The starting design was a 91-residue minibinder, modelled against an HNH endonuclease signature motif containing protein from Actinomycetes (possibly a single domain of it).

Target sequence: MTASDRFWSKVAGDSVEQCWLWQAATNNFGYGRFSVPGRASGYVMAHRWAYEQMRADIPVQLVLDHLCQNPTCVNPWHLEPVSRRVNALRGRLWESEKTHCAQGHPYDNTNTRRTKRGHRACRTCTTEGVRRWRARQALLAP

Starting design: SMIITIFVYVDGELVKKHREIFRSPEEYLLFVLELMAEVFEELGNEKLSEKMKEMYEALKNGKKSIKEGWKLVLNAAGRNGVKLRFIRERN

Folding the sequences together gives this model.
């Protein structure tokens, strides 16, 4: 079984033009790990492997930024080679610019929880929005 | 747009080198499919050459996605000792 065969077997079968989701092992940051022979570590990051197969070699000093903000995505067109400094600055800016969650609830002191990884979580969505969404989906099911 | 140099190796030997300008991911993949059809024809694999041409038309007609096209290219290349490398020019 070739490296390409193994790679595609670990990418979600759903044809979603936007993100190509890795379905196998990940590291602590959510980046996919892809086993390849001949590497000292025994693996490469799945998104780096995909980028080099379909787009271009990545200069050794650069990392890939996920423009879609989904670390399991391996779609090379959602990735941008950037310096580690730029990547870090973008992460801080993106997080700091959010004033509301995806459902429009404010990130204020009473509605904000911190996840184990330090990201903000909307308390209202955790308790109310998910329940309402699930109830609506059950009501719309065939 | 982007300028990409495409290298094709067969069993470790360089057999094709093309420097082209592409305006979209779709245009880029269409060129790669044409190139792979030529490579498989030259290797005597008429069936895979035809599959590349069929995918080319399916992409142009919106019947197949970029993901499906790249899956075909990379799987066919990997199974047949063909390797693609790409070098992008910087602004």
């Amino acid at each position: 079984m070739t490296a390409s065969d193994r790679f595609w077997s670990k990418v979600a079968g759903d044809s979603v033009e936007q993100c190509w989701l890795w379905q196998a092992a990940t590291n602590n940051f959510g980046y996919g790990r892809f086993s390849v022979p001949g590497r000292a570590s025994g693996y490469v990051m799945a998104h780096r492997w995909a980028y080099e197969q379909m787009r271009a070699d990545i200069p050794v000093q650069l990392v890939l930024d996920h423009l879609c903000q989904n670390p399991t995505c391996v779609n090379p067109w959602h990735l941008e080679p950037v310096s580690r400094r730029v990547n870090a600055l973008r992460g801080r800016l993106w997080e700091s610019e959010k004033t509301h969650c995806a459902q429009g609830h404010p990130y204020d002191n009473t509605n904000t929880r911190r996840t184990k990884r330090g990201h903000r979580a909307c308390r209202t969505c955790t308790t109310e929005g998910v329940r309402r969404w699930r109830a609506r989906q059950a009501l719309l099911a065939p | 747009s982007m300028i990409i140099t495409i290298f094709v190796y067969v069993d470790g030997e360089l057999v094709k080198k093309h420097r082209e300008i592409f305006r979209s991911p779709e245009e880029y993949l269409l060129f790669v499919l044409e190139l792979m059809a030529e490579v498989f024809e030259e290797l005597g694999n008429e069936k895979l050459s035809e599959k590349m041409k069929e995918m080319y038309e399916a992409l142009k007609n919106g019947k197949k996605s970029i993901k499906e096209g790249w899956k075909l290219v990379l799987n066919a290349a990997g199974r047949n000792g063909v390797k693609l490398r790409f070098i992008r020019e910087r602004n």

The binder's third helix lay across target Trp8, Trp20, Met54 and Trp77, reaching target Ser4 and Asp5 at its far end. Its first helix also met target Met54 and Trp77, while its third strand ran beside target residues 53–57. Structures and outcomes were all computed rather than measured, with each edit judged by how a predictive model rated the interface.

The first design, Pro25→Phe/Phe86→Asn, scored far below the start. It had no reliable pose. Binder Pro25 had rested on target Trp77, and binder Phe86 had covered target Gln53, Met54 and Arg55. A small, polar Asn would be a poor substitute for that ring, though either edit could have been responsible.

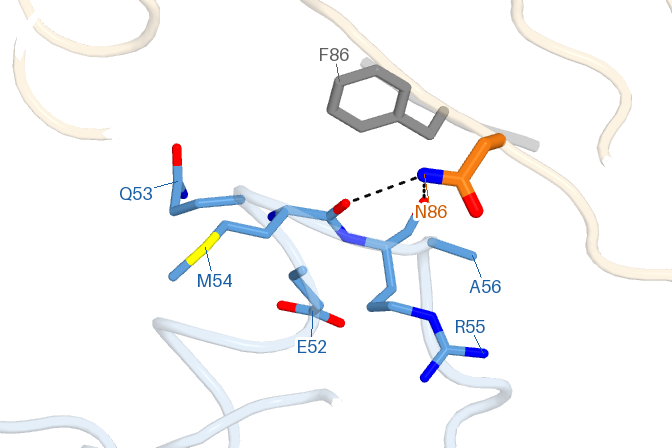
Phe86→Asn beside target residues 52–56, with the old side chain in gray, the new one in orange and the target's residues in blue. In every panel, a dashed line is a polar contact in that particular model; only those that persist from model to model count as bonds in the text.

With Tyr28→Phe/Arg88→Leu, predicted binding was much weaker. In the first helix, Tyr28 had hydrogen-bonded to the backbone of target Met54, which Phe cannot do without a hydroxyl. Leu88 removed a positive charge near target Arg55, but the model settled on no clear placement, and the two effects could not be separated.

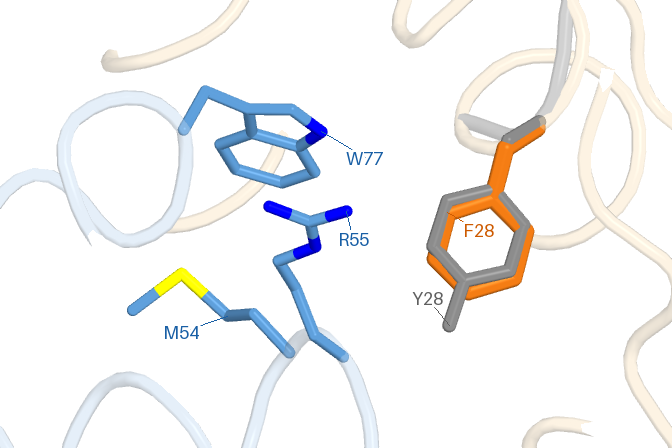
Tyr28→Phe near target Met54, Arg55 and Trp77, with the variant laid onto the earlier pose.

Arg88→Phe on its own lowered predicted affinity. The new ring on the third strand packed against target Arg55, replacing a like-charge pairing. However, binder Lys67 and Asn75 each lost a hydrogen bond, and binder Phe86 left target Gln53. Removing the repulsion was apparently not enough when the ring also shifted the fit.

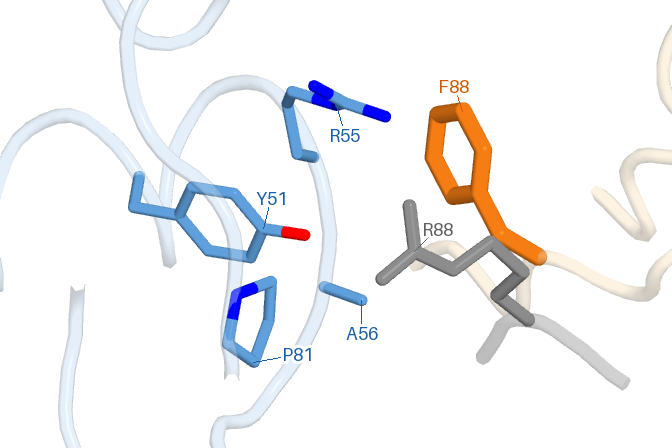
Arg88→Phe with target Tyr51, Arg55, Ala56 and Pro81.

Ser65→Thr scored far below the starting design. This loop residue, just ahead of the third helix, had made no steady contact with the target, yet the added methyl group left the pose uncertain. The contacts did not explain the result.

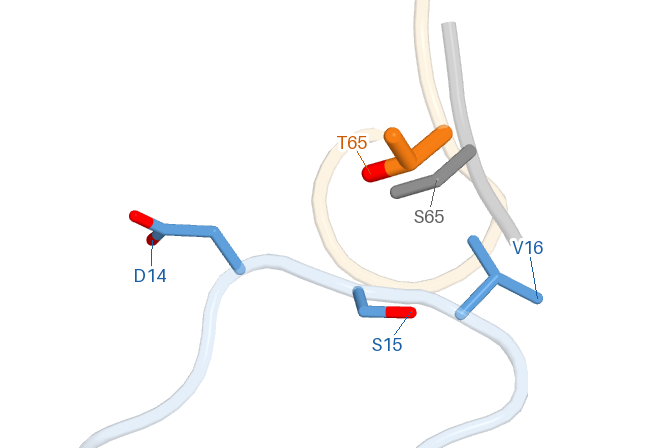
Ser65→Thr near target Asp14, Ser15 and Val16.

Predicted affinity rose sharply with Tyr28→Lys/Glu38→Lys, which became the current lead. Lys28 gave up the tyrosine's packing on target Trp77 but hydrogen-bonded to the backbones of both target Met54 and Arg55. A flexible chain tipped with an amino group is well suited to reaching backbone carbonyls. Binder Phe86 also gained contact with target Ala56. Position 38 had no steady contact before or after, although a contribution from its charge reversal could not be excluded.

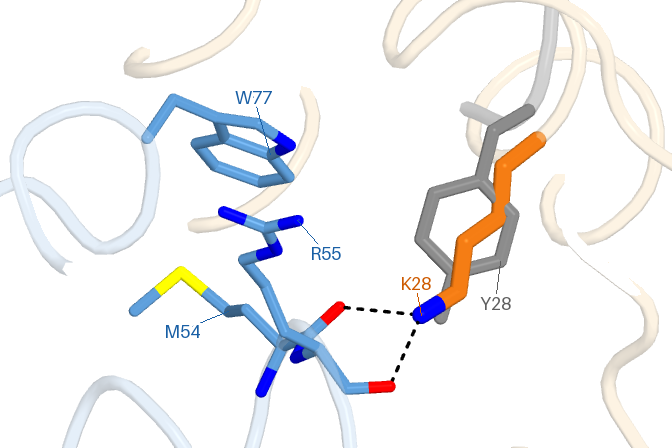
Tyr28→Lys with target Met54, Arg55 and Trp77.

For Phe86→Ile, predicted binding was far weaker than for the current lead. The ring had spanned target residues 53–56 while its backbone paired with that of target Asp57, and with Ile no dependable pose emerged. Hydrophobicity alone seemed insufficient here, with the reach and flat face of Phe probably mattering too.

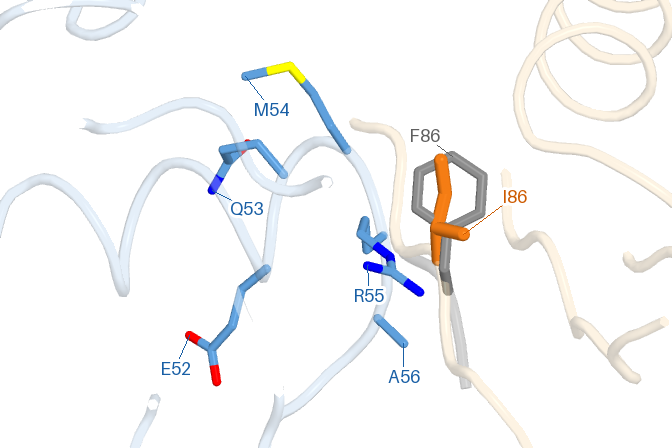
Phe86→Ile beside target residues 52–56, with the variant laid onto the earlier pose.

Leu74→Ile brought a large fall in predicted affinity. From the third helix, Leu74 had packed on target Trp8, Gln53 and Met54, whereas Ile kept only Met54. New contacts around target Asp14 and Val16 did not compensate. Because the two residues are isomers, the result pointed to shape: Ile branches closer to the backbone and probably filled this site less well.

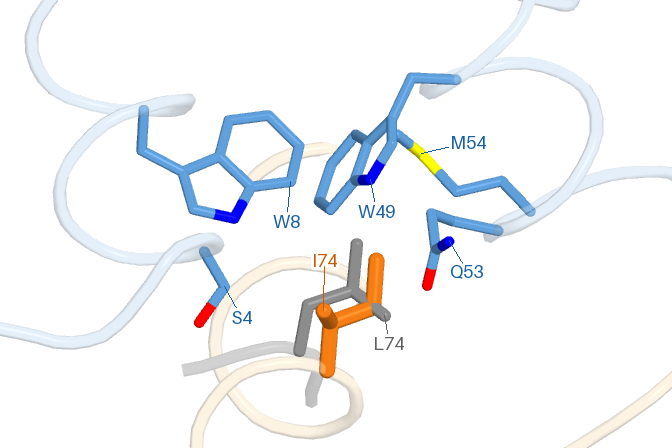
Leu74→Ile among target Ser4, Trp8, Trp49, Gln53 and Met54.

Gly78→Asp/Arg85→Lys left predicted binding about the same. Where Gly78 had only grazed target Thr2, Asp hydrogen-bonded to it and to the backbones of target Ala3 and Ser4. Lys85 preserved the strand's salt bridge to target Asp57. The new bonds may only have repaid the cost of drawing a carboxylate out of water, or the edits may have offset each other. Neither was kept.

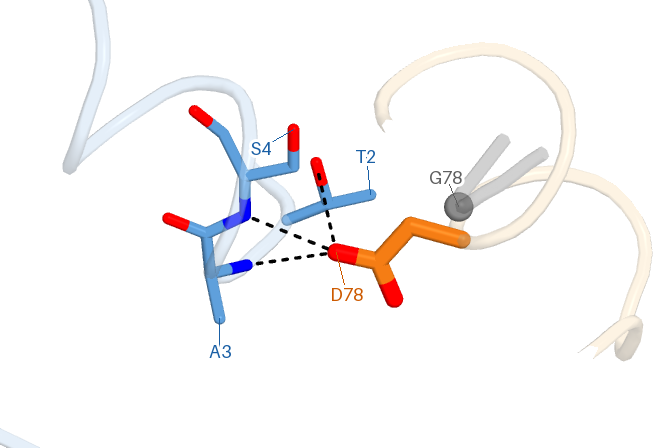
Gly78→Asp with target Thr2, Ala3 and Ser4.

The Trp70→Met design scored far below the current lead. Trp70 had extended from the third helix onto target Met54 and Trp77, and without it the binder could not be placed with confidence. A narrow, flexible Met presumably could not replace the broad indole on this hydrophobic surface.

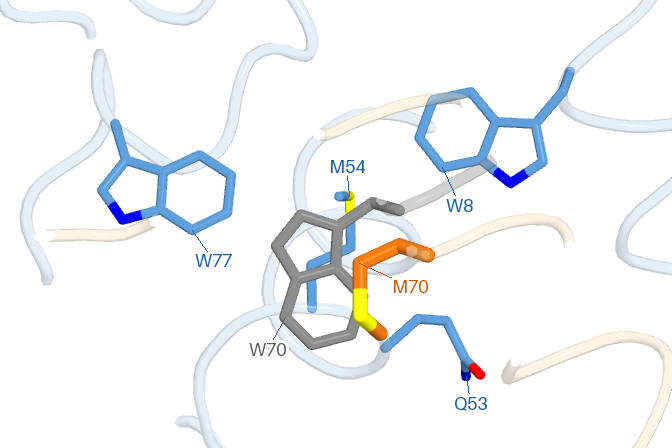
Trp70→Met near target Trp8, Gln53, Met54 and Trp77.

Predicted affinity dropped steeply with Asn75→Met/Gly78→His. Binder Asn75 had hydrogen-bonded to target Ser4, and Met lacks its amide, while His added bulk near target Thr2. No reliable pose was available to show which change mattered.

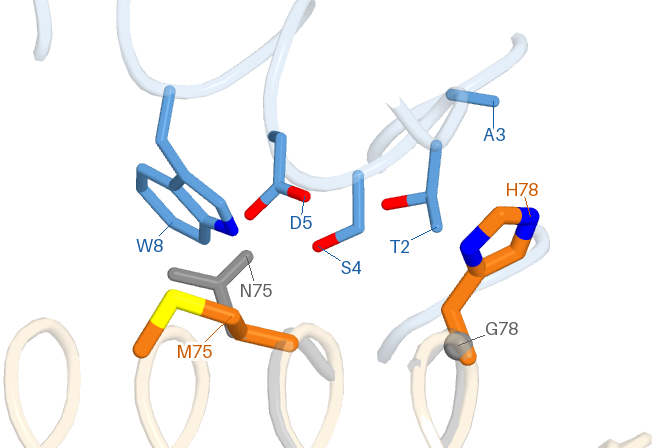
Asn75→Met/Gly78→His near target residues 2–5 and Trp8, with the variant laid onto the earlier pose.

Ile66→Pro/Phe86→Met gave much weaker predicted binding. The pose was again unresolved. Ile66 had packed on target Trp77 from the start of the third helix, where Pro would shorten the side chain and constrain the backbone. Met86 removed the ring lying over target residues 53–56, so both edits were plausible causes.

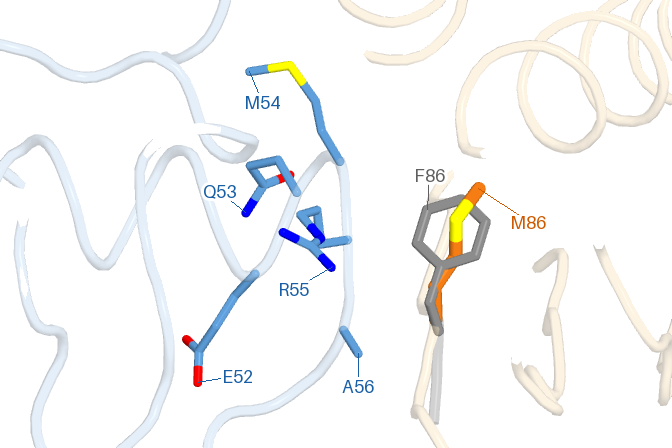
Phe86→Met beside target residues 52–56, with the variant laid onto the earlier pose.

Arg88→Glu scored above the current lead and took its place. The edit removed the positive charge beside target Arg55, yet Glu88 only brushed target Tyr51 and Ala56 and formed no salt bridge. Since Phe had removed the same charge without benefit, the gain probably reflected a better electrostatic match achieved without a bulky ring.

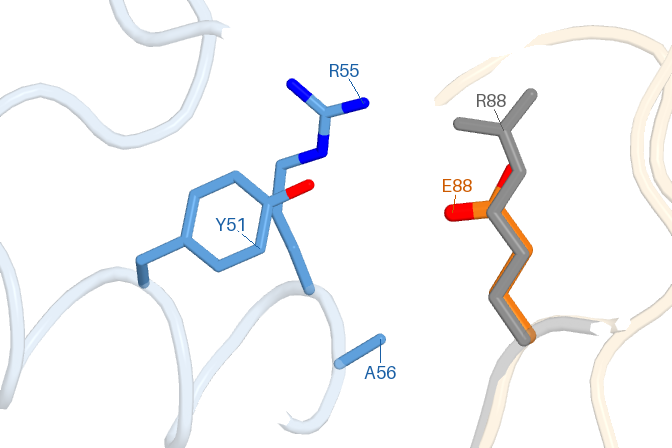
Arg88→Glu with target Tyr51, Arg55 and Ala56.

With Lys28→Leu/Arg90→Phe, predicted affinity fell. Leu28 packed on target Trp77 but could not keep the hydrogen bonds to the backbones of target Met54 and Arg55. Near the binder's C-terminus, Phe90 lost the arginine's faint contact with target Pro59 and Pro81. The lost bonds at position 28 seemed the likelier cause, though this was not isolated.

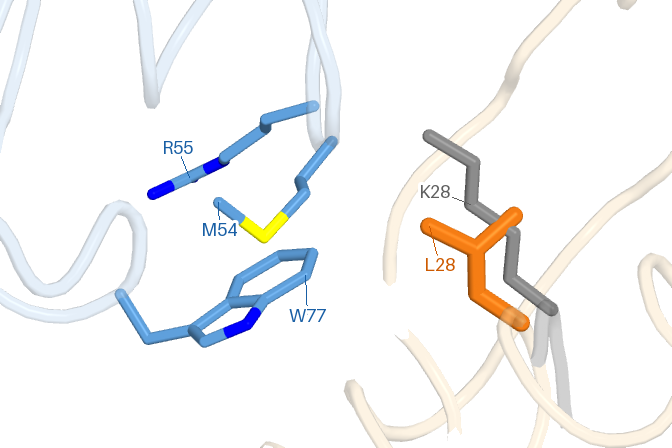
Lys28→Leu with target Met54, Arg55 and Trp77.

Arg79→Thr weakened predicted binding. Arg79, late in the third helix, had formed a salt bridge with target Asp5, whereas the short, neutral Thr packed on target Thr2. Binder Asn75 picked up a hydrogen bond to Asp5 but lost its backbone bond to target Ser4. The acidic site appeared to prefer a long, positive partner.

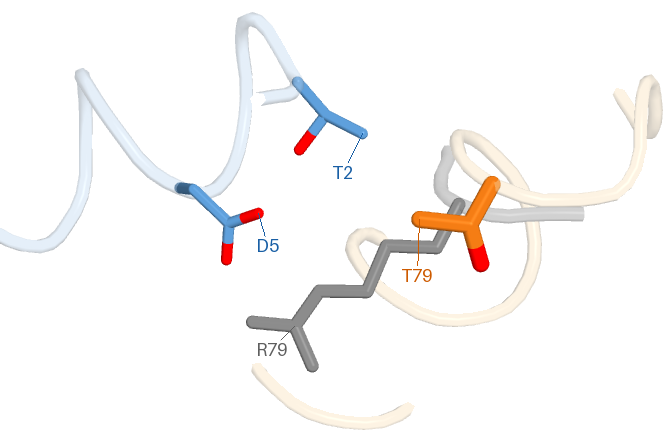
Arg79→Thr with target Thr2 and Asp5.

Predicted binding was stronger with Lys67→Tyr/Gly78→His, and both edits were carried into the current lead. Tyr67 kept the lysine's packing on target Trp8 and Trp20, spread onto target Val11, Gly13 and Asp14, and hydrogen-bonded to the backbone of Val11 instead of Ala12. His78 filled the space beside target Thr2, Ser4 and Trp49 and hydrogen-bonded to target Gln53. Binder Trp70 also reached target Trp8. Both new rings combined packing with a polar bond, so neither could take sole credit. His78 was evidently acceptable here, casting suspicion on Met75 in the earlier pairing.

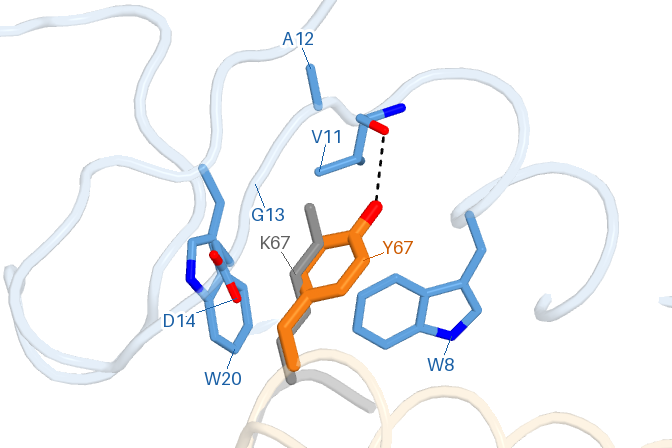
Lys67→Tyr among target Trp8, residues 11–14 and Trp20.

Lys28→Trp/Asn75→Ala scored far below the current lead. Trp28 leaned on target Arg55 in place of the lysine's backbone hydrogen bonds, and Ala75 scarcely reached target Ser4 and Asp5, to which Asn had bonded. Polar anchors were thus lost at two separate sites, and their shares of the loss were unknown.

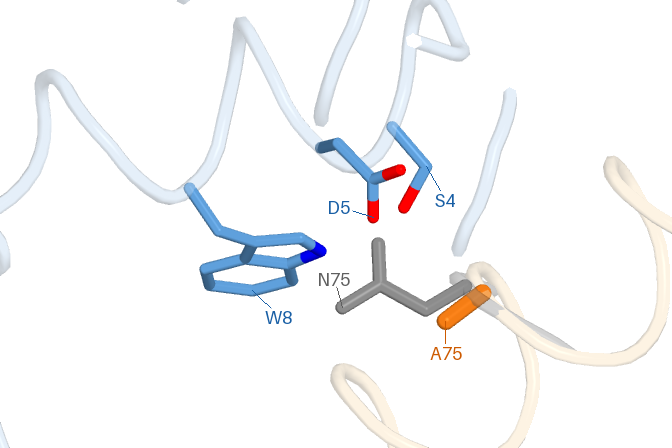
Asn75→Ala with target Ser4, Asp5 and Trp8.

Predicted affinity fell a long way with Glu88→Tyr. Glu88 had lain loosely by target Tyr51, Arg55 and Ala56, while Tyr only skimmed Ala56, and binder Trp70 lost its packing on target Trp8. The local contacts were too slight to explain so large a drop, though it fitted a preference for negative charge over an aromatic ring near Arg55.

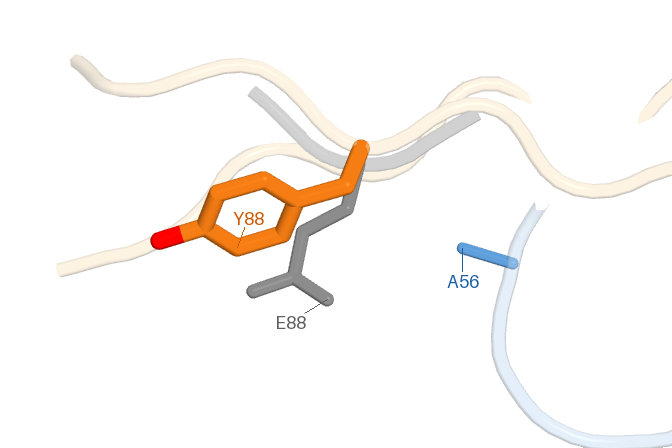
Glu88→Tyr near target Ala56, with the old binder laid onto the new pose.

Leu74→Tyr made predicted binding much weaker. Tyr packed on target Ser4 and Gln53 but lost target Trp8 and Met54, and neighbouring binder Trp70 came away from target Trp8 and Trp77. The ring was probably too large and displaced the helix. Together with the Ile result, this suggested a site closely matched to Leu.

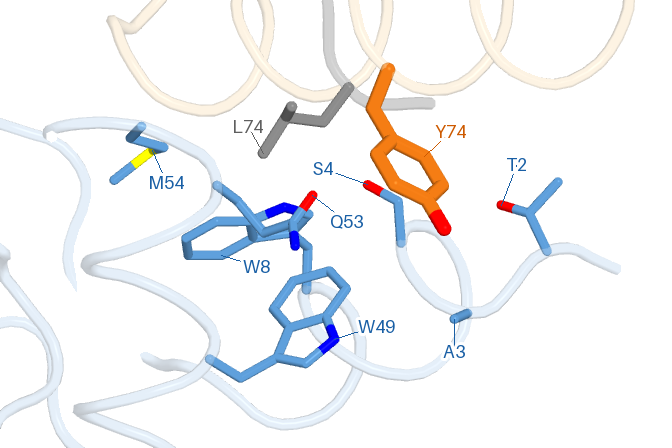
Leu74→Tyr among target Ser4, Trp8, Trp49, Gln53 and Met54.

The Ser65→Glu design scored below the current lead. By this stage Ser65 was hydrogen-bonded to target Asp14, whereas Glu merely packed against Asp14 and target Ser15. Trading a hydroxyl for a carboxylate next to an acidic residue was a plausible cost, although Thr had kept the hydroxyl and also fared poorly, so small size may have mattered as well.

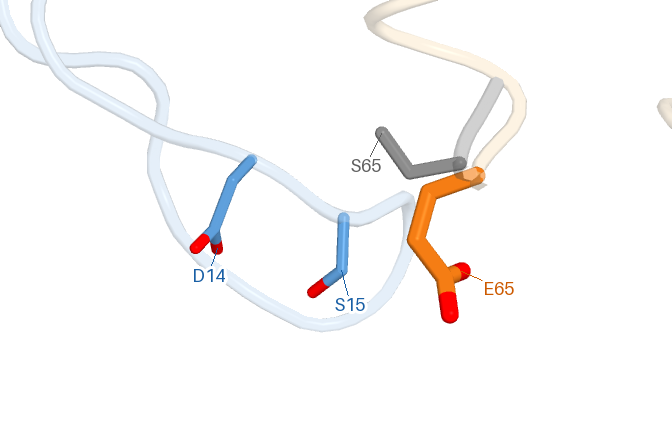
Ser65→Glu with target Asp14 and Ser15.

The best design overall carried Tyr28→Lys/Glu38→Lys/Lys67→Tyr/Gly78→His/Arg88→Glu. It scored far above the start, and its interface was predicted with confidence.

Final design: SMIITIFVYVDGELVKKHREIFRSPEEKLLFVLELMAKVFEELGNEKLSEKMKEMYEALKNGKKSIYEGWKLVLNAAHRNGVKLRFIEERN

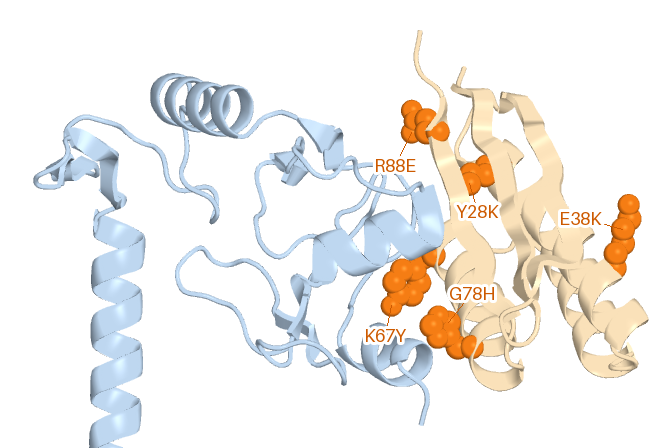
The whole final complex, with the target in pale blue, the binder in pale orange and the side chains that differ from the start as orange spheres.

Against this target, the predictions favored a closely fitted hydrophobic centre: binder Trp70 and Leu74 over target Trp8 and Met54, with binder Phe86 along target residues 53–56. Binder Pro25 and Ile66 bordered it at target Val16 and Trp77. Rings able to hydrogen-bond, Tyr67 and His78, were favored as a pair for extending the interface along the third helix.

Around that centre, the predictions favored polar partners: binder Ser65 for target Asp14, Arg79 for target Asp5, and an acidic residue at 88 near target Arg55. Binder Lys28 bonding to the target backbone, Asn75 at target Ser4 and a positive residue at 85 facing target Asp57 completed the pattern, though none was tested alone. The changes to avoid were slimmer replacements for binder Trp70 or Phe86, a β-branched or aromatic residue at 74, aromatic rings at 88, larger residues at 65, and trading hydrogen bonds or salt bridges for packing alone.